User: The target is a bacterial tRNA(Ile)-lysidine synthase, possibly just one domain of it, and the binder is a nanobody.

Target sequence: MQFGRFRVAARLARCQGPASVAEPALARDRLPATLTVRSWRPGDRIRPLGLGGTKTLQDVFTDAKVPRALRAELPVVEAAGEIAWVAGVCVSERFAARPREPAVVLSARLARGDGDSAEG

Starting nanobody: QVQLQESGGGLVQPGGSLRLSCAASGDVSSIEDMGWYRQSPGKQRELVATISNDGIIIHVYSVKGRFTISRENAKNAWYLQMNSLKPEDTGVYYCHAKYGLNKESWGQGTQVTVSS

Co-folded model of the target and the binder:
């Protein structure tokens, strides 16, 4: 499925090990039935896995050296009103799965070839 | 192959509701993801909502709280309940299925017009 220039996907799997910001495993039992995809907004916050506290997404982007032009394009996945994942940048500890837990694995990749059609 | 048939579009006033239906036939056991896209005049086709074979739902923020995707596995059908419709929701709505080895099918589209 496509969000802007990204193809976003979700699949069920068991968490296989260390967390990844590229393809995070989010605990199935802590997620709502529906996930929302959007762009970030000023004032957005996340509890980054491994930090022990919260950060604004502005600080997250600055610390991860995300180019300003890219920030608005990144998919932000929201669960029950809380940010669960900033594609390629940060995953929330509130939703991150432990090893071997049933999980929803997310991915977001730039659409290949720019000219890819949604037609079959 | 998978064939898709949409129904349920029409003309509705702002604030109104419509329910879109999509029925799949053919090799339906291979369907992995199903969903709804829309296209307004002069714009690219955009995601509205998807539901995976595993029941994972993703929708865009602009329809949060207004649109609900659902599926009926026994009928190989999925639905888009559209409430609180706005003029900017006007467009052609396409059902979509992804199946097999990265194959996909699209319906022919159903027109939704929100106008006072």
């Amino acid at each position: 499925m496509q969000f802007g220039r990204f193809r976003v996907a979700a699949r069920l799997a068991r968490c296989q090990g260390p967390a990844s910001v590229a393809e995070p495993a989010l605990a199935r039992d802590r997620l709502p039935a529906t996930l929302t995809v959007r762009s970030w907004r000023p004032g957005d916050r996340i509890r980054p896995l491994g930090l022990g506290g919260t950060k604004t997404l502005q600080d997250v982007f600055t610390d991860a050296k995300v180019p300003r032009a890219l920030r608005a394009e990144l998919p932000v996945v929201e669960a029950a009103g809380e940010i669960a994942w900033v594609a390629g940048v940060c995953v929330s500890e509130r939703f991150a799965a432990r090893p071997r837990e049933p999980a929803v694995v997310l991915s977001a990749r730039l659409a290949r070839g720019d000219g890819d059609s949604a037609e079959g | 192959q998978v064939q898709l048939q949409e129904s349920g579009g029409g003309l509705v006033q702002p604030g109104g509701s419509l329910r879109l239906s999509c029925a799949a036939s053919g090799d339906v056991s291979s369907i992995e993801d199903m969903g709804w896209y829309r296209q307004s005049p002069g714009k690219q086709r955009e995601l509205v909502a998807t539901i995976s074979n595993d029941g994972i739902i993703i929708h865009v923020y602009s329809v949060k709280g207004r649109f609900t995707i659902s599926r009926e596995n026994a009928k190989n059908a999925w639905y888009l309940q559209m409430n609180s419709l706005k003029p900017e929701d006007t467009g052609v709505y396409y059902c979509h299925a992804k199946y097999g080895l990265n194959k996909e099918s699209w319906g022919q589209g159903t027109q939704v017009t929100v106008s006072s």

Where does the nanobody sit?

Advisor: Its CDR2 and nearby framework lie along the target's Ala33 to Arg38, with backbone hydrogen bonds as between paired strands. Binder side chains also reach the target's Met1, Ala10 to Leu12, Arg41, Glu78 and Val104. Numbering is sequential along each chain, rather than by an antibody scheme. All structures and binding outcomes here come from computation, not experiment.

Each trial is compared with the template, meaning the best design so far, and every mutation is in the binder.

User: What is the expected effect of H59R, in CDR2, on binding?

Advisor: It is expected to enhance binding, so this becomes the template. Like histidine, Arg59 packs against the target's Thr34 and Thr36, hydrogen-bonds to Thr36, and pairs its backbone with Leu35 and Val37. Elsewhere, binder Leu47 gains a backbone hydrogen bond with target Gln2, while binder Ile56 leaves target Arg11. The unchanged contacts at position 59 don't explain the gain.

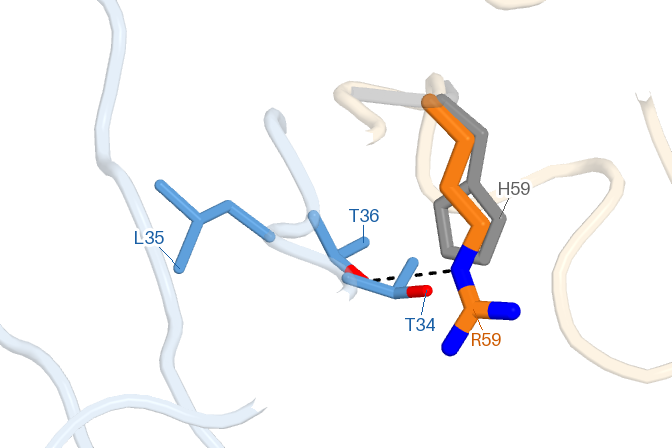
H59R beside target Thr34, Leu35 and Thr36, with the old side chain gray, the new one orange and target residues blue. In every panel, a dashed line is a polar contact in that particular model; the text counts only contacts that most of the models share.

User: Briefly, R59K and binding?

Advisor: It is predicted to impair it severely. Arg59 lies over the target's Thr34 and Thr36, but with lysine the nanobody has no reliable placement. The charge is the same, which suggests that arginine's flat, hydrogen-bonding tip matters more than being positive.

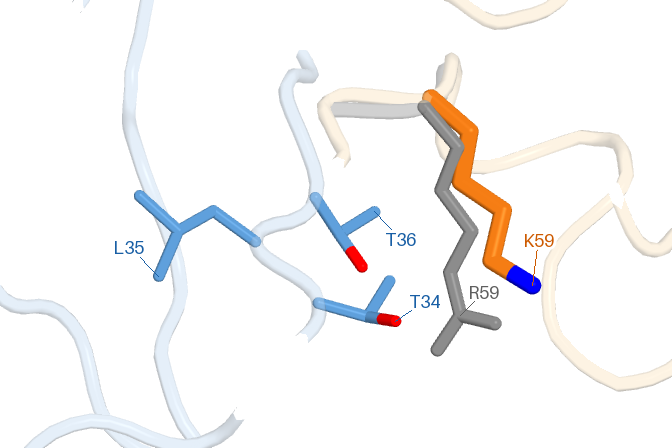
R59K with target Thr34, Leu35 and Thr36.

User: After I58K, one position earlier in CDR2, does binding go down?

Advisor: Yes, predicted binding drops sharply. Ile58 rests against the target's Met1 and Val37, and the lysine variant cannot be placed with confidence. Putting a charge among those nonpolar side chains is probably costly.

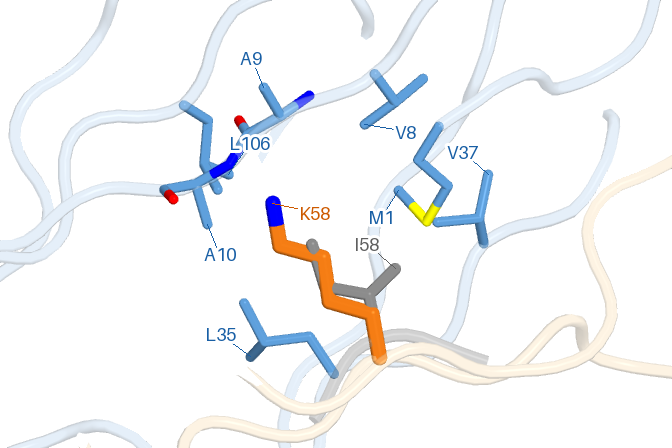
I58K laid onto the template's pose, with target residues including Met1, Ala10 and Val37.

User: How do I58G and R59H together affect the thermodynamic favourability of binding?

Advisor: It goes far down in the prediction, with no dependable pose. Glycine removes the side chain that meets target Met1 and Val37, while histidine undoes the earlier gain beside Thr36. The starting design does have a pose with His59, so I suspect the glycine, though this trial doesn't separate them.

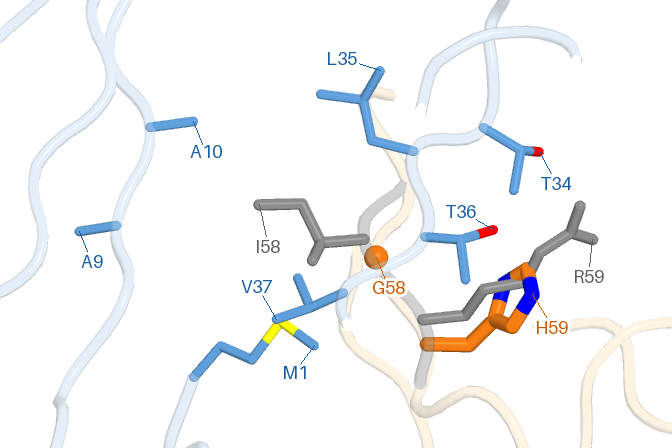
I58G and R59H with target residues including Met1, Thr36 and Val37.

User: Is the I58T variant a stronger or weaker binder than the template?

Advisor: Much weaker, as modelled, and its position on the target is uncertain. Threonine branches like isoleucine but is smaller and carries a hydroxyl. Branching alone seems insufficient against the target's Met1 and Val37, which probably need nonpolar bulk.

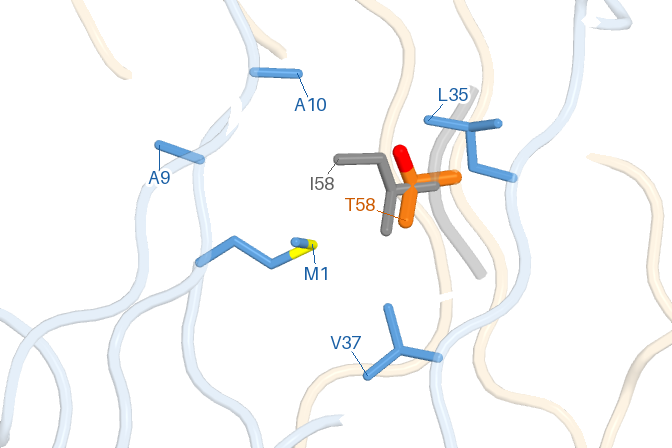
I58T laid onto the template's pose, with target residues including Met1, Leu35 and Val37.

User: Should I56V, also in CDR2, be considered a gain-of-binding variant?

Advisor: No, it is predicted to lose binding. Ile56 packs against the target's Ala10, Leu12 and Val104. Valine, a carbon shorter, only grazes Ala10, Leu12 and Ala33, and binder Tyr61 also loses target Arg41. Isoleucine's extra reach appears to fill this hydrophobic patch better.

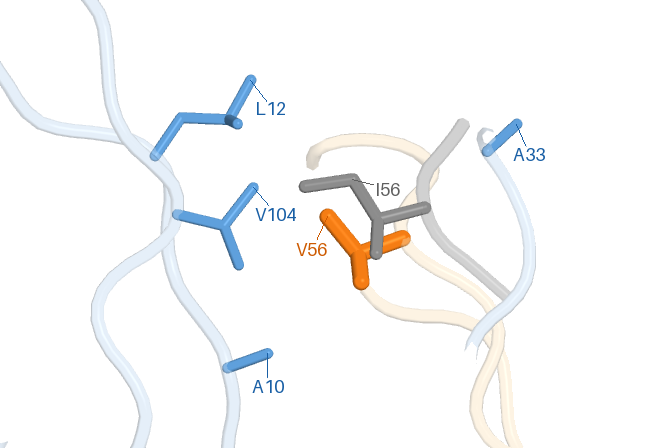
I56V with target Ala10, Leu12, Ala33 and Val104.

User: What is the expected effect of D33E in CDR1 plus D54G in CDR2?

Advisor: The pair is expected to enhance binding, and both mutations enter the template. Binder Asp33 has no lasting target contact, whereas Glu33 brushes Val8 to Ala10. Binder Asp54 packs against target Leu12, whereas Gly54 only skims Leu12 and Arg28.

The nanobody also shifts. Its Ile56 gains target Leu35 and its Ile58 gains Val8 and Ala10, while its Tyr37 loses Met1 and Gln2. The new hydrophobic packing may be the benefit, but neither mutation can be credited alone.

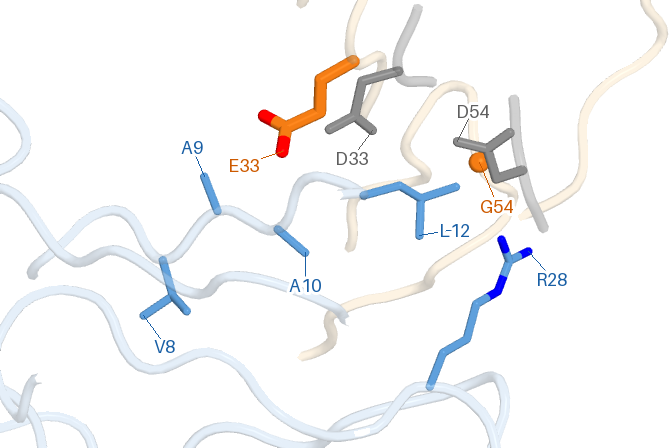
D33E and D54G with target Val8, Ala9, Ala10, Leu12 and Arg28.

User: In short, R59Y and binding?

Advisor: It impairs predicted binding. Tyrosine keeps the backbone pairing with target Leu35 and Val37 and the packing on Thr34, but loses arginine's packing and hydrogen bond with Thr36. Binder Ile58 also lets go of target Val8 and Ala10. The rigid phenol may be unable to put its hydroxyl where Thr36 can use it.

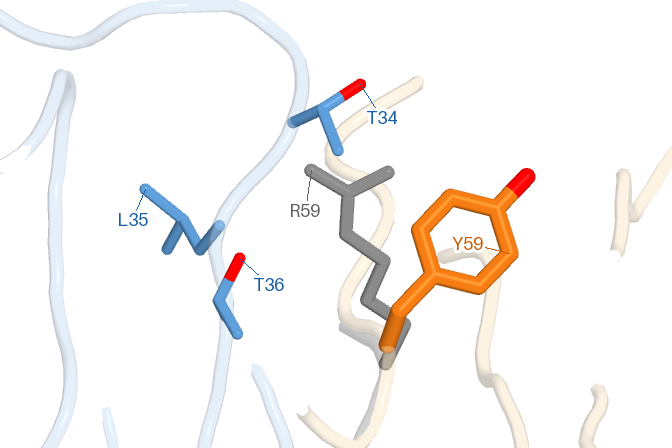
R59Y with target Thr34, Leu35 and Thr36.

User: Does binding go down after S52T, in CDR2?

Advisor: Yes, it is predicted to fall a long way. Serine and threonine alike make only glancing contact with target Ala10. Binder Lys64 gains a salt bridge with target Glu78, but binder Ile56 loses Leu35 and binder Ile58 loses Val8. The added methyl may disturb the loop, though the contact at position 52 doesn't account for so large a loss.

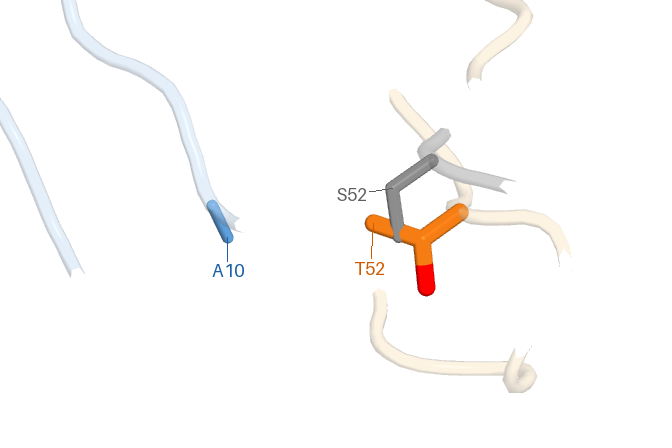
S52T with target Ala10.

User: How is the favourability of binding affected by I57M with R59L, both in CDR2?

Advisor: The computed favourability drops steeply. Met57 keeps isoleucine's backbone bonds to target Ala33 and Leu35 and its packing on Thr34, and adds packing on Ala33. Leu59 keeps its backbone pairing but, lacking a polar tip, gives up the hydrogen bond to target Thr36, along with the packing there.

Binder Val60 and Lys64 gain contacts, while binder Ile58 and Tyr61 lose some. Losing the Thr36 bond plausibly contributes, but the mutations aren't separated.

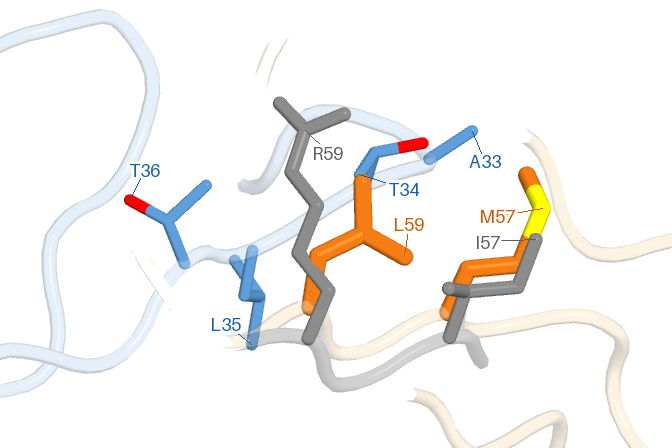
I57M and R59L with target Ala33 to Thr36.

User: Is E33F, in CDR1, stronger or weaker than the template?

Advisor: It is predicted to be far weaker. Where Glu33 just brushes target Val8 to Ala10, phenylalanine packs against Ala10, Arg11 and Leu12, and the pose moves. Binder Tyr37 and Leu47 gain target Met1, and binder Lys98 bonds to the Ala10 backbone. However, binder Ile56 loses target Val104, and binder Ile58 loses Val8 and Ala9. The ring seems to win its contacts at the expense of CDR2's packing.

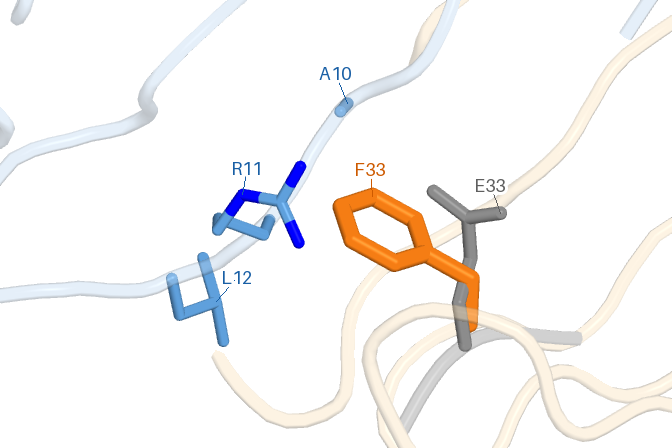
E33F, with the old binder laid onto the new pose, beside target Ala10, Arg11 and Leu12.

User: Does I57F count as a gain-of-binding variant?

Advisor: No, it loses a great deal of predicted binding. Ile57 packs against target Thr34 and bonds through its backbone to Ala33 and Leu35, while phenylalanine yields no trustworthy pose. Isoleucine favors an extended backbone, and a bulky ring may fit this paired stretch poorly.

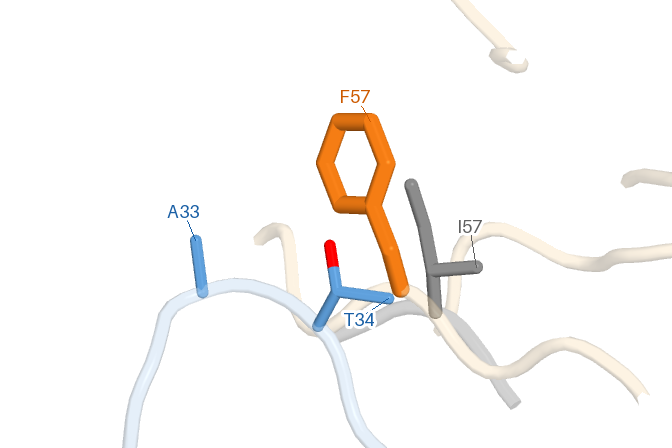
I57F with target Ala33 and Thr34.

User: What effect should I expect from I56K together with I58K?

Advisor: They are expected to diminish binding greatly, leaving no convincing pose. In this template, Ile56 meets target Leu35 and Val104, and Ile58 meets Val8 to Ala10. Both lysines would bring charge to nonpolar surface. I58K alone is very damaging on an earlier template, so the share due to I56K is unknown.

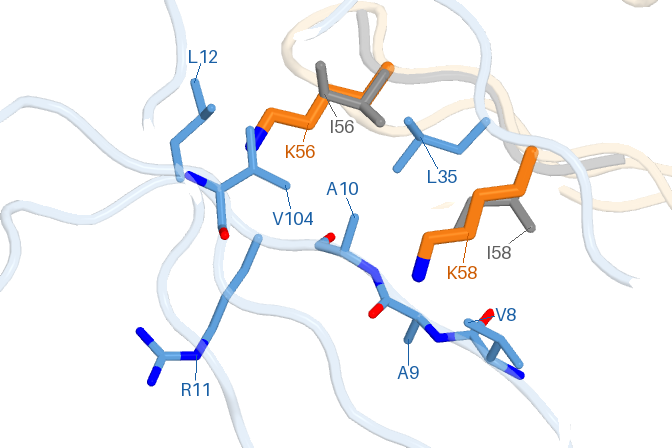
I56K and I58K laid onto the template's pose, with target residues including Val8, Ala10, Leu35 and Val104.

User: Briefly, I58G alone and binding?

Advisor: It impairs it badly in the prediction, and no pose is well supported. Glycine has no side chain to replace isoleucine's packing on target Val8 to Ala10, and it makes the backbone more flexible. As with lysine and threonine, the likely problem is the loss of a hydrophobic anchor, here seen with Arg59 intact.

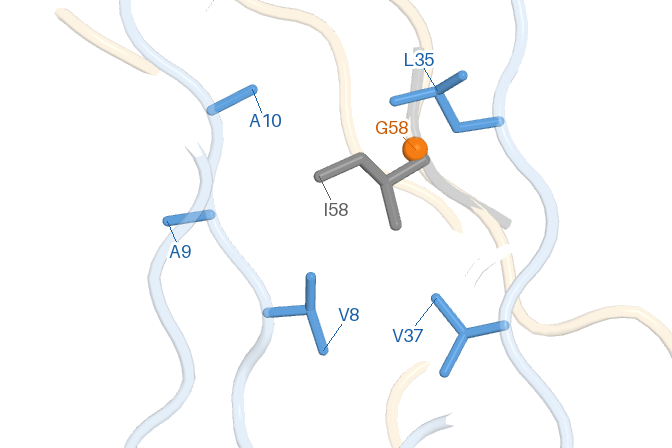
I58G laid onto the template's pose, with target residues including Val8, Ala9 and Ala10.

User: After G54I plus R59L, does binding go down?

Advisor: Yes, modelled binding falls heavily, and the complex has no credible arrangement. Gly54 sits lightly by target Leu12 and Arg28, where isoleucine might crowd or strain the loop. Leu59 cannot supply arginine's side-chain hydrogen bond to target Thr36. Either mutation could be responsible.

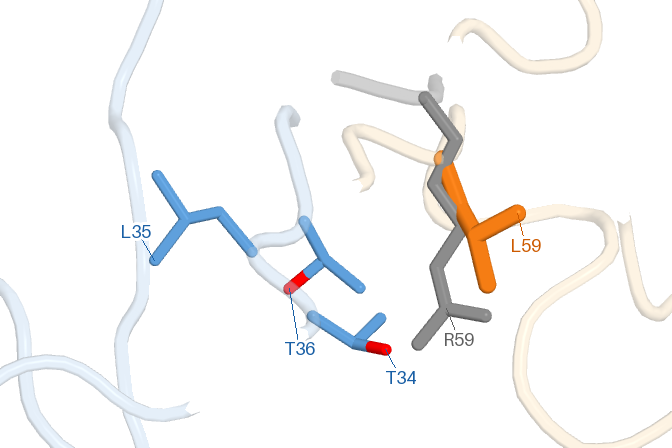
R59L, one of this trial's mutations, with target Thr34, Leu35 and Thr36.

User: How does K98E, in CDR3, affect the thermodynamic favourability of binding?

Advisor: It is predicted to go up greatly, and this becomes the template. Lys98 has no persistent target contact, whereas Glu98 forms a salt bridge with target Arg7 and a hydrogen bond to the Met1 backbone. Reversing the charge probably turns an unwelcoming surface into a complementary one.

The pose shifts too. Binder Tyr37 bonds to the backbone of target Gln2, and binder Leu47 and Thr50 pack against Met1. The gain comes despite CDR2 giving up packing on target Leu35 and Val8 and its backbone bond to Ala33.

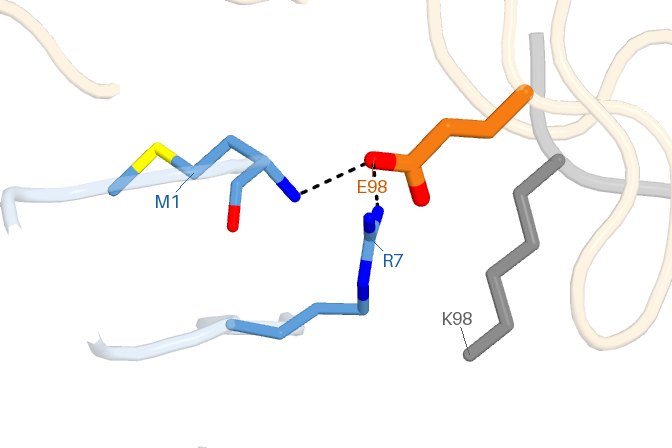
K98E with target Met1 and Arg7.

User: Is the variant with E33D in CDR1 and E104N in CDR3 stronger or weaker than the template?

Advisor: Much weaker, by prediction. In the shifted pose, binder Glu33 packs against target Met1 and bonds to its backbone, and binder Glu104 forms a salt bridge with target Arg7. The shorter Asp33 hardly reaches Met1, and the shorter, neutral Asn104 hardly reaches Arg7. Binder Ile56 also loses target Arg11. Reach and charge may both matter, but their shares can't be separated.

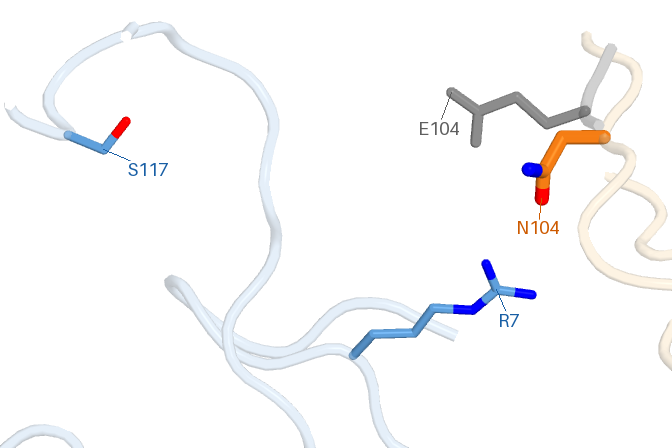
E104N, one of this trial's mutations, with target Arg7 and Ser117.

User: On this template, should R59K be considered a gain of binding?

Advisor: No, it is predicted to lose binding, though less drastically than on the earlier template. Lysine keeps the packing on target Thr34 and the backbone pairing with Leu35 and Val37, but drops the hydrogen bond to Thr36. That bond seems important, since tyrosine and leucine also lack it, although it can't explain arginine's advantage over histidine, which makes it too.

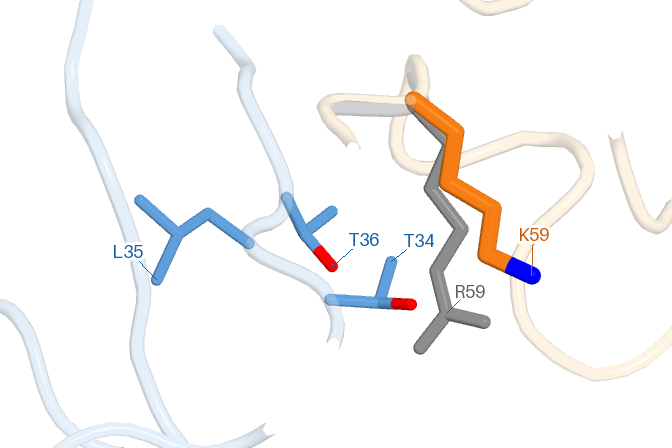
R59K with target Thr34, Leu35 and Thr36.

User: What is the expected effect of I56E combined with I57T?

Advisor: They are expected to diminish binding severely, with no reliable pose. Ile56 covers target Ala10 to Leu12 and Val104, while Ile57 packs against Thr34 and pairs with the Leu35 backbone. Target Arg11 is near, but a glutamate would probably face mostly nonpolar surface, and threonine offers less nonpolar packing. Neither mutation is tested alone.

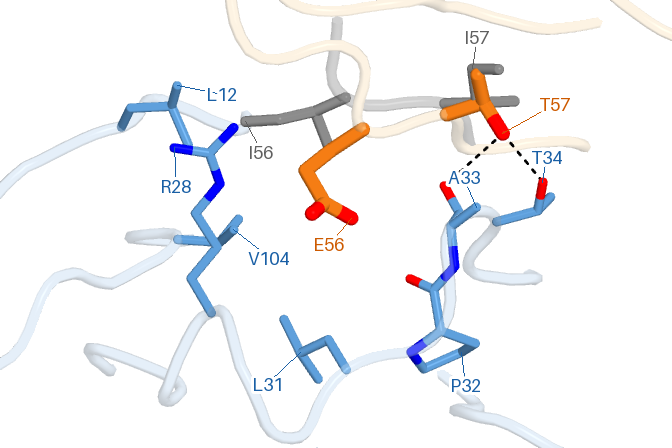
I56E and I57T with target residues including Leu12, Arg28, Thr34 and Val104.

User: Which design is best overall?

Advisor: The one carrying D33E, D54G, H59R and K98E. It is predicted to bind far better than the start, with a confidently modelled interface.

Final sequence: QVQLQESGGGLVQPGGSLRLSCAASGDVSSIEEMGWYRQSPGKQRELVATISNGGIIIRVYSVKGRFTISRENAKNAWYLQMNSLKPEDTGVYYCHAEYGLNKESWGQGTQVTVSS

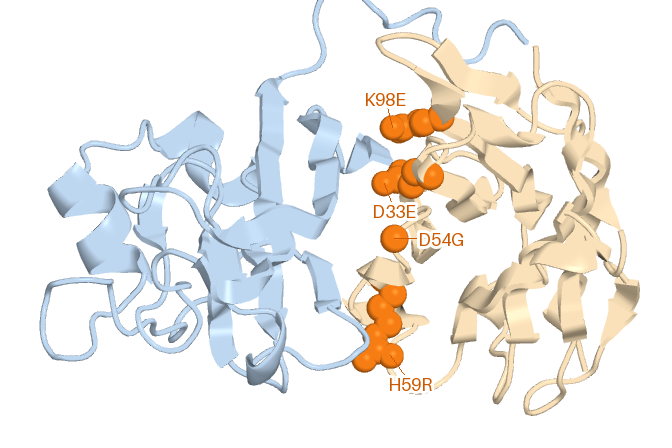
The whole final complex, with the target pale blue, the binder pale orange and the side chains that differ from the start as orange spheres.

User: What does this target want from a binder?

Advisor: The predictions favor backbone pairing between binder positions 57, 59 and 61 and the target's Leu35 and Val37, supported by hydrophobic side chains. They favor isoleucine at binder 56, against target Ala10, Leu12 and Val104, at 57, against Thr34, and at 58, against Met1 and Val37. At binder 59 they prefer arginine, which hydrogen-bonds to target Thr36.

Near the target's N-terminus they favor acidic side chains. Glutamate at binder 98, meeting target Arg7 and the Met1 backbone, is the clearest case. Glutamates at binder 33 and 104, facing Met1 and Arg7 respectively, have support only from combined mutations, as does glycine at 54.

The predictions argue against shrinking binder 56 or 58, making 58 polar or charged, placing phenylalanine at 33 or 57, swapping Ser52 for threonine, and replacing Arg59, even with lysine. A new contact is unlikely to help if it unsettles CDR2's packing without giving enough in return.